Client: This site on an SCP2 domain-containing protein sets greasy leucine, methionine and phenylalanine side chains among charged ones. How can a binder cover the former while accommodating the latter?

The target is: MLDSKNFKSVIYNLENNNEEFVSALDRVIRFGVNIVNNIEELRKEILDYDEIYQIFITDSNFNFWIKVSNGILLYKKGINRKASFRVRYKKKIFINILKHKMYGTDAFMRGKVKIDGTLTQGLKFIKLFRLFIKYMENGMVKI

The starting 63-residue minibinder is: GMTDKEKADRVFELALEANQKAKTKRDQVKAFRALWKAQKGELDLDIAMRQLATGNIDERKIQ

Predicted structure:
């Protein structure tokens, strides 16, 4: 269970503990998905999404997917072969985006992220990632 | 007036709309690059909003 206090510690561990990176990131995503799924404003912003996003964190051998339908996110570890868009990050790049140290657009334009899909799908994913961070952070303040 | 954060959010939405409506890959890339430059502070947010909304993107500003 994460709260504001524990969340700061988990984020710190993402930066500083490569061996526990996967466990820490899994907890952050599960916590964030639970928070944002209870935020009506987000649901309205992504109501028209019908996508399965496959994410690979290539230097940690951590793979997960996010299904977005009816304004709700479903998170699962592993590979979903029905994914409509696939994206590959190094862990440092993923963390930097999560921490607001790098824009997803900049990571893409500088060749630090590999995608399999269309540019439009990529922009939709970049928007989703940005919204996830925004509403996860906003939701934590209200808890 | 709009805050810089509100403008940045609007620029993103306009870029997605422009990208979705684009008839060519070149025009899709122009919208994406305008968003990228605006986020980096290299393209003024008011200019970015106007250019993305009208589709008249100044290629010199998104190089």
């Amino acid at each position: 269970m994460l709260d504001s206090k524990n969340f700061k510690s988990v984020i710190y561990n993402l930066e500083n503990n490569n061996e526990e990176f996967v466990s820490a990131l899994d907890r952050v995503i599960r916590f964030g998905v639970n928070i944002v799924n209870n935020i009506e404003e987000l649901r309205k912003e992504i109501l028209d999404y019908d996508e399965i996003y496959q994410i690979f964190i290539t230097d940690s051998n951590f793979n997960f997917w996010i299904k977005v339908s009816n304004g709700i996110l479903l998170y699962k570890k592993g590979i979903n072969r029905k994914a409509s868009f696939r994206v590959r990050y190094k862990k440092k790049i993923f963390i930097n985006i999560l921490k607001h140290k790098m824009y997803g657009t900049d990571a893409f334009m500088r060749g630090k992220v590999k995608i399999d899909g269309t540019l439009t799908q990529g922009l939709k994913f970049i928007k989703l990632f940005r919204l996830f961070i925004k509403y996860m952070e906003n939701g934590m303040v209200k808890i | 007036g709009m805050t810089d954060k509100e403008k940045a959010d609007r620029v993103f939405e306009l870029a997605l709309e422009a990208n979705q409506k684009a008839k060519t890959k070149r025009d899709q890339v122009k919208a994406f690059r305008a968003l990228w430059k605006a986020q980096k502070g290299e393209l003024d947010l008011d200019i970015a909003m106007r250019q993305l909304a009208t589709g008249n993107i100044d290629e010199r500003k998104i190089q």

Consultant: Its first two helices face the site. Every structure and binding effect here is computed, not measured. Each mutant is compared with the parent, the best design so far.

Client: What happens with Glu13 to Trp and Leu16 to Met in the binder's first helix?

Consultant: The mutant is predicted to bind far worse. In the parent, Glu13 pairs with target Lys127, despite lying near the target's acidic Glu45, and Leu16 rests against target Leu123 and Lys124. No reliable complex emerges, so neither substitution can be singled out.

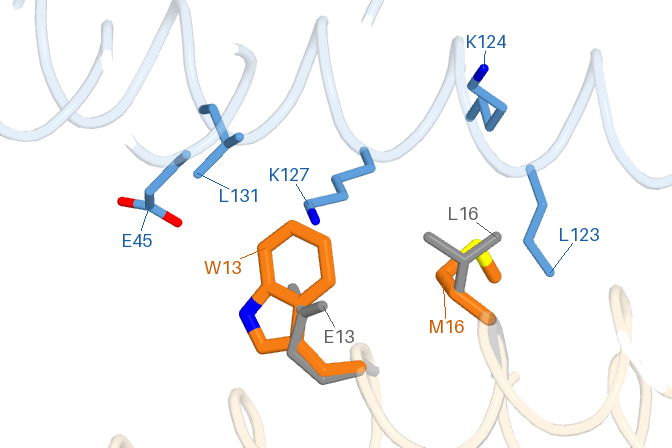
Glu13 to Trp and Leu16 to Met, overlaid on the parent's pose near target Glu45, Leu123, Lys124 and Lys127, with old side chains gray, new ones orange and target residues blue. Dashes in these pictures mark polar contacts in a single prediction; the text counts only contacts that most of the models share.

Client: And Gln39 to Glu, in the second helix?

Consultant: This is predicted to bind better and becomes the parent. Glutamine lies against target Tyr103 and hydrogen-bonds to Thr105. Glutamate, similar in shape, keeps both interactions and adds a salt bridge to target Arg130, the likely source of the gain.

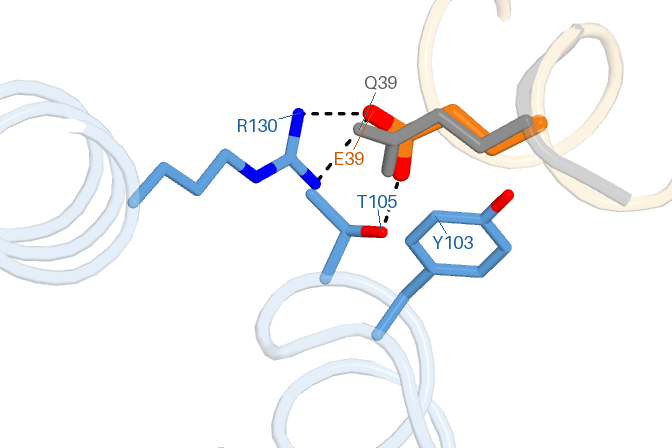
Gln39 to Glu beside target Tyr103, Thr105 and Arg130.

Client: What about Phe32 to His, with Glu39 back to Gln?

Consultant: Far worse binding is predicted, with no dependable placement. Phe32, on the second helix, sits among target Phe108, Met109, Leu119, Leu123 and Ile126, which probably suit polar histidine poorly. The reversion also removes the charge facing target Arg130, so both may contribute.

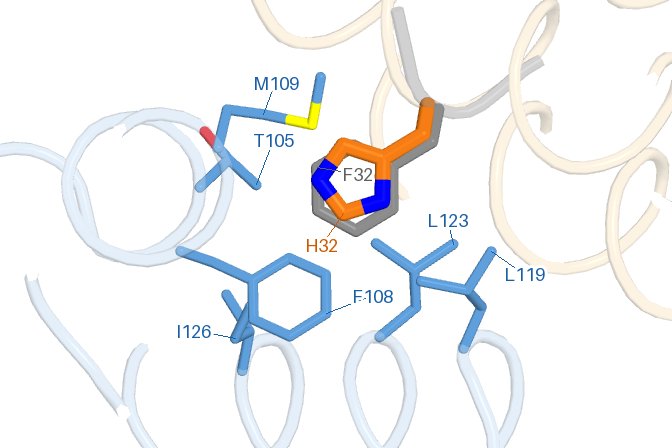
Phe32 to His among target Phe108, Met109, Leu119 and Leu123.

Client: Ala15 to Tyr, Gln28 to Phe and Glu39 to Ile?

Consultant: That combination is predicted to bind far worse, and its position is uncertain. Ala15 only grazes target Leu123, and tyrosine needs much more room. The other replacements cannot supply Gln28's hydrogen bond to target Thr120 or Glu39's polar links to target Thr105 and Arg130.

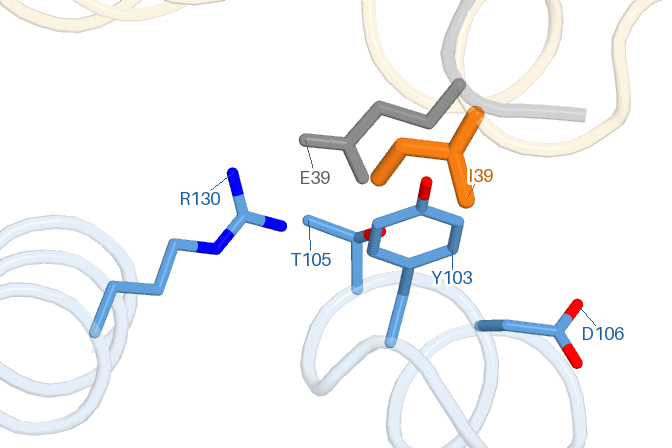
Glu39 to Ile, overlaid on the parent's pose near target Tyr103, Thr105 and Arg130.

Client: How does Glu39 to Arg fare alone?

Consultant: It is predicted to bind far worse. There is no trustworthy structure, but putting a positive charge where glutamate pairs with target Arg130 plausibly turns attraction into repulsion.

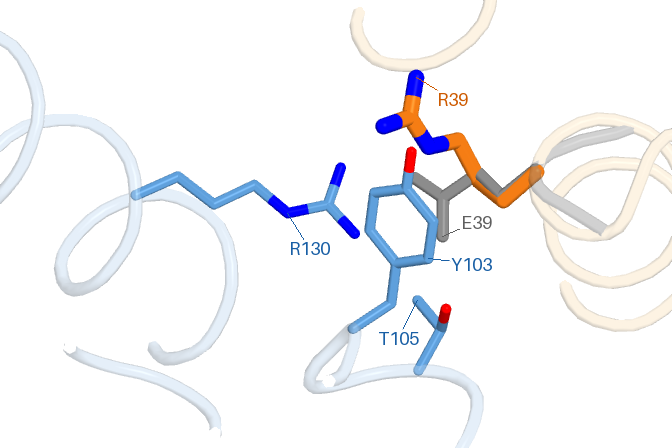
Glu39 to Arg, overlaid on the parent's pose near target Tyr103, Thr105 and Arg130.

Client: And Phe12 to Pro?

Consultant: Predicted binding is far worse, without a settled pose. Phe12 lies against target Ile126, Lys127 and Arg130. Proline offers less surface and lacks the backbone hydrogen that helices use for bonding, so it may also distort the first helix.

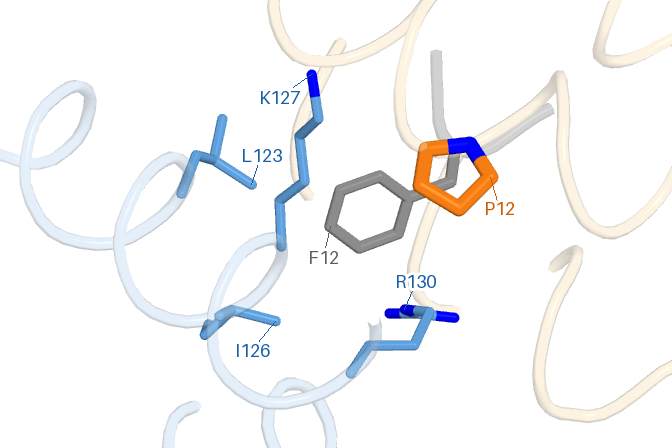
Phe12 to Pro near target Ile126, Lys127 and Arg130.

Client: What do Asn19 to Val and Lys30 to Met do?

Consultant: The mutant is predicted to bind far better, and both substitutions carry forward. On the first helix, Asn19 hydrogen-bonds to target Thr120 and touches Leu123. Valine gives up that bond but nestles against target Leu119, Thr120 and Leu123. Covering those leucines with hydrocarbon seems the likelier cause, since position 30 has no lasting target contact either way, but the substitutions are not separated.

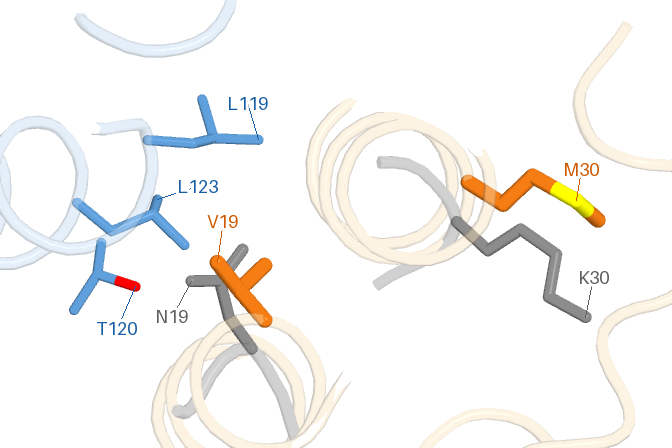
Asn19 to Val and Lys30 to Met, with target Leu119, Thr120 and Leu123.

Client: Gln28 to Phe, Phe32 to Lys and Lys40 to Leu, all on the second helix?

Consultant: This one is predicted to bind far worse and cannot be placed reliably. Gln28 now only brushes target Leu119 and Thr120, and replacing Lys40 removes a like charge near target Arg110. Any relief is probably outweighed by putting charged lysine into the greasy patch around Phe32.

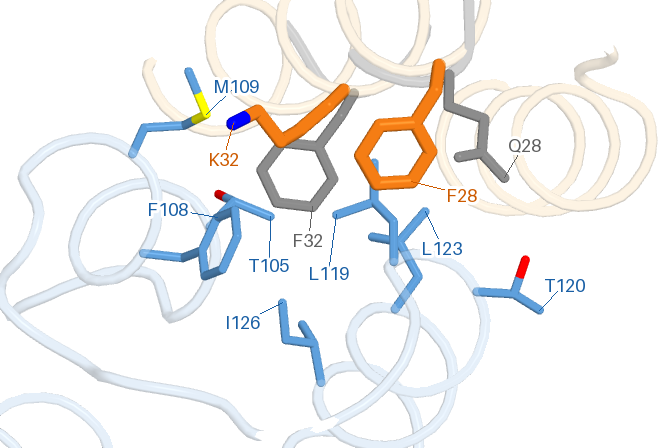
Phe32 to Lys and Gln28 to Phe, overlaid on the parent's pose near target Phe108, Met109, Leu119 and Thr120.

Client: How about Ala8 to Leu, Gln20 to Lys and Gln51 to Met?

Consultant: The prediction is better binding, making this the parent. Gln20 leans on target Thr120, whereas lysine forms a salt bridge from the first helix to Asp48 in a target loop, which may explain the gain. Leu8 adds a glancing touch on target Tyr103, position 51 in the third helix makes no persistent contact, and Leu16 loses its contact with target Lys124.

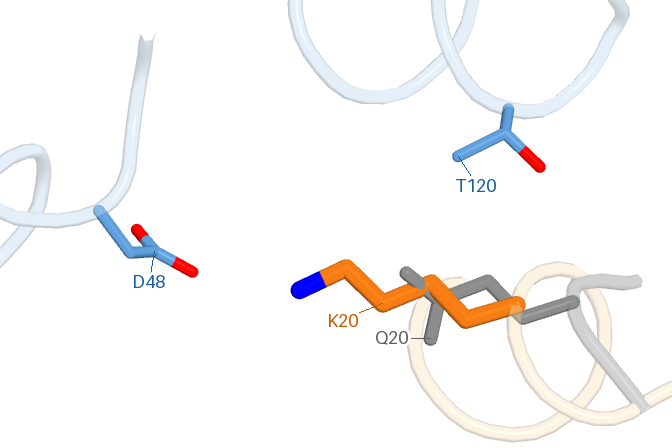
Gln20 to Lys with target Asp48 and Thr120.

Client: Then Leu8 back to Ala, with Arg10 to Val and Asp27 to Asn?

Consultant: Predicted binding is about the same, so the parent stays. The faint contact with target Tyr103 disappears, and positions 10 and 27 have no stable contact before or after. This suggests that Leu8 contributes little.

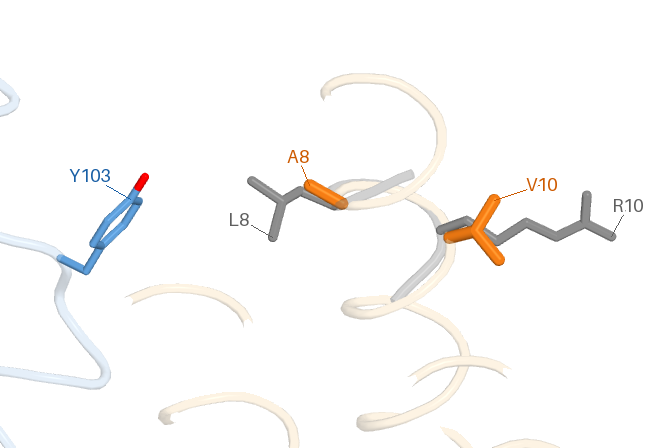
Leu8 to Ala and Arg10 to Val, with target Tyr103.

Client: Glu13 to Gln, Leu35 to Asn and Glu39 to Lys?

Consultant: The mutant is predicted to bind far worse, with no convincing arrangement. It loses the charges that pair with target Lys127 and Arg130, and the leucine resting on target Thr105 becomes polar. Lys39 may be repelled as arginine seems to be, though its share is unknown.

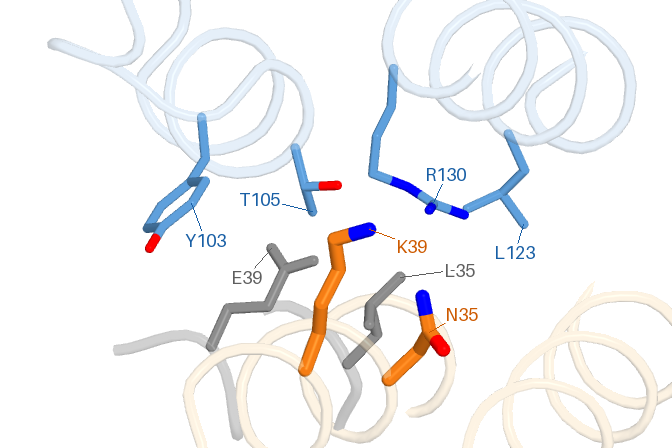
Glu39 to Lys and Leu35 to Asn near target Tyr103, Thr105 and Arg130.

Client: What does Leu16 to Glu give?

Consultant: It is predicted to bind worse. Glutamate still touches target Leu123 and pairs with Lys127, but lies near the target's negative Asp48. Binder Glu13 and Glu39 lose their salt bridges, while binder Asp9 gains bridges to target Arg130 and Lys134. The new pairs apparently fail to repay the lost ones and the repulsion.

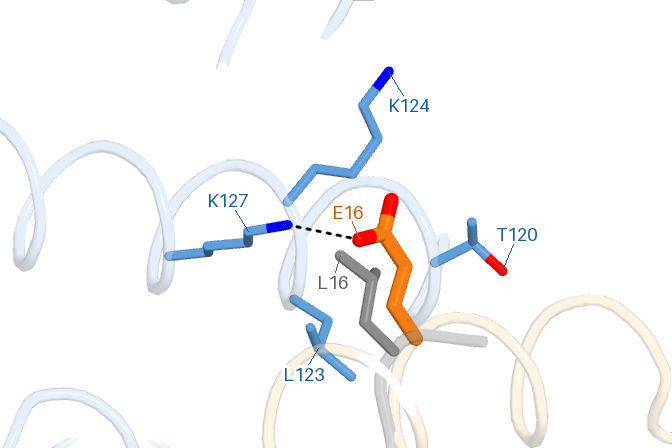
Leu16 to Glu near target Leu123, Lys124 and Lys127.

Client: And Phe32 to Gln alone?

Consultant: Binding is predicted to be far worse. Glutamine still reaches target Phe108, Met109 and Leu119 but loses Thr105 and Leu123, and binder Arg33 comes off target Met109. Burying an amide among nonpolar groups probably costs it hydrogen bonds to water without replacing them.

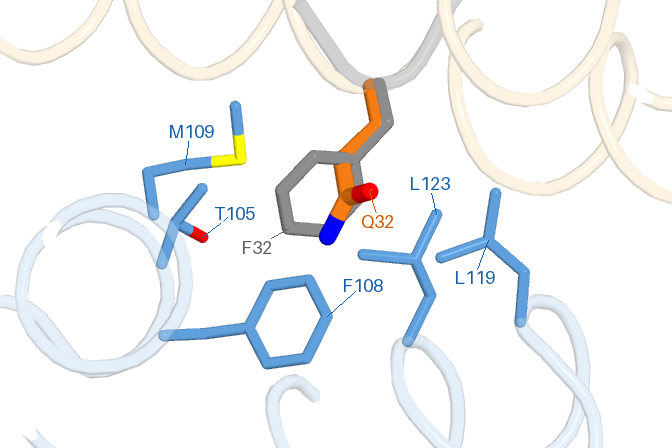
Phe32 to Gln among target Thr105, Phe108, Met109, Leu119 and Leu123.

Client: What about Phe32 to Val?

Consultant: That is predicted to bind about as well as the parent, which is retained. Valine only skims target Met109 and Leu123, while binder Leu16 and Lys25 gain contacts with target Lys124 and Leu119, respectively. Glutamine touches more of the patch yet fares far worse, so nonpolar character appears to matter more here than size or a ring.

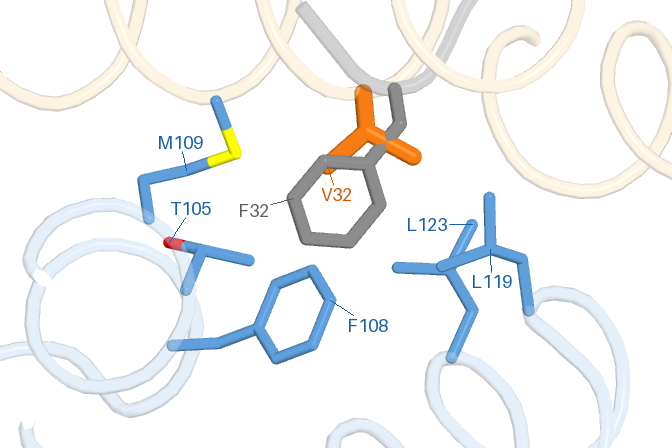
Phe32 to Val among target Thr105, Phe108, Met109, Leu119 and Leu123.

Client: Gly1 to Met?

Consultant: Predicted binding is essentially unchanged, and glycine stays. Neither residue holds a contact with the target from this end of the chain.

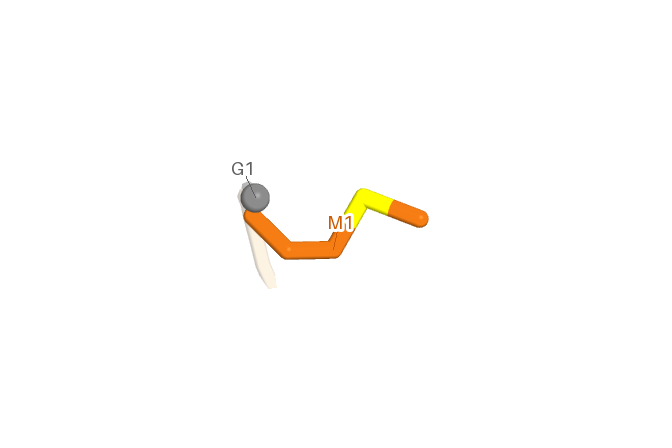
Gly1 to Met, with no target residue close enough to draw.

Client: How do Glu13 to Thr, Ala15 to Leu and Gln28 to His fare?

Consultant: Together they give far worse predicted binding and no credible pose. Threonine cannot replace Glu13's salt bridge to target Lys127, and the other substitutions put bulkier groups where the parent hardly meets the target. The contacts do not settle which matters most.

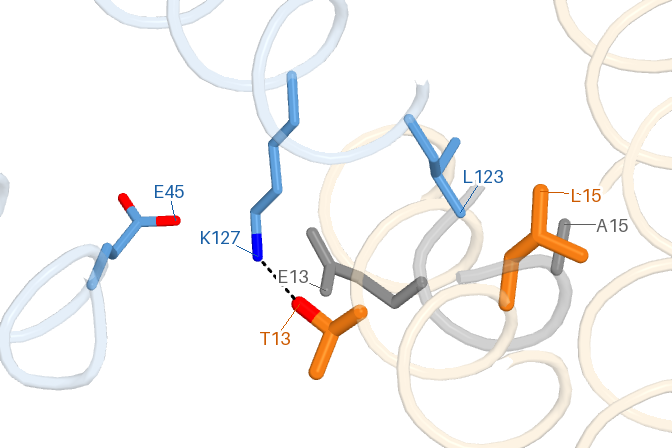
Glu13 to Thr and Ala15 to Leu near target Glu45, Leu123 and Lys127.

Client: And Gln28 to Phe with Glu39 to Ile?

Consultant: The pair is predicted to bind far worse, its placement unresolved. Gln28 makes only marginal contact, so losing Glu39's links to target Thr105 and Arg130 is the readier explanation. However, every mutant containing Phe28 fares badly, and none tests it alone.

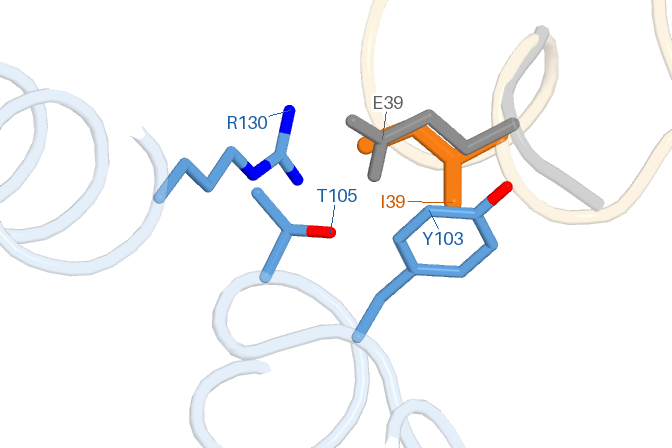
Glu39 to Ile, overlaid on the parent's pose near target Tyr103, Thr105 and Arg130.

Client: Which design comes out best?

Consultant: The one carrying Ala8 to Leu, Asn19 to Val, Gln20 to Lys, Lys30 to Met, Gln39 to Glu and Gln51 to Met. It is predicted to bind far better than the start, with a confidently modelled interface.

Its sequence is: GMTDKEKLDRVFELALEAVKKAKTKRDQVMAFRALWKAEKGELDLDIAMRMLATGNIDERKIQ

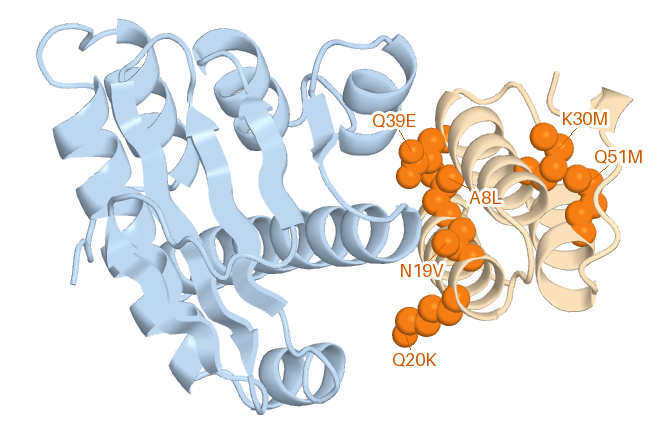
The final complex, with the target pale blue, the binder pale orange and side chains that differ from the start as orange spheres.

Client: So what does this target want from a binder?

Consultant: The predictions favor a nonpolar center bordered by complementary charges. Binder Phe12, Leu16, Val19 and Phe32 cover the surface around target Leu123, with valine also tolerated at 32. Binder Leu35 rests on target Thr105, Arg33 and Trp36 cover target Met109, and Trp36 hydrogen-bonds to target Asp106, though none of these three is tested alone.

At the border, the clearest preference is for glutamate at 39, facing target Thr105 and Arg130. Glu13 opposite target Lys127 and Lys20 opposite target Asp48 also look useful, on evidence from combined substitutions. The predictions argue against polar or charged residues at 32, positive charge at 39, glutamate at 16 and proline at 12.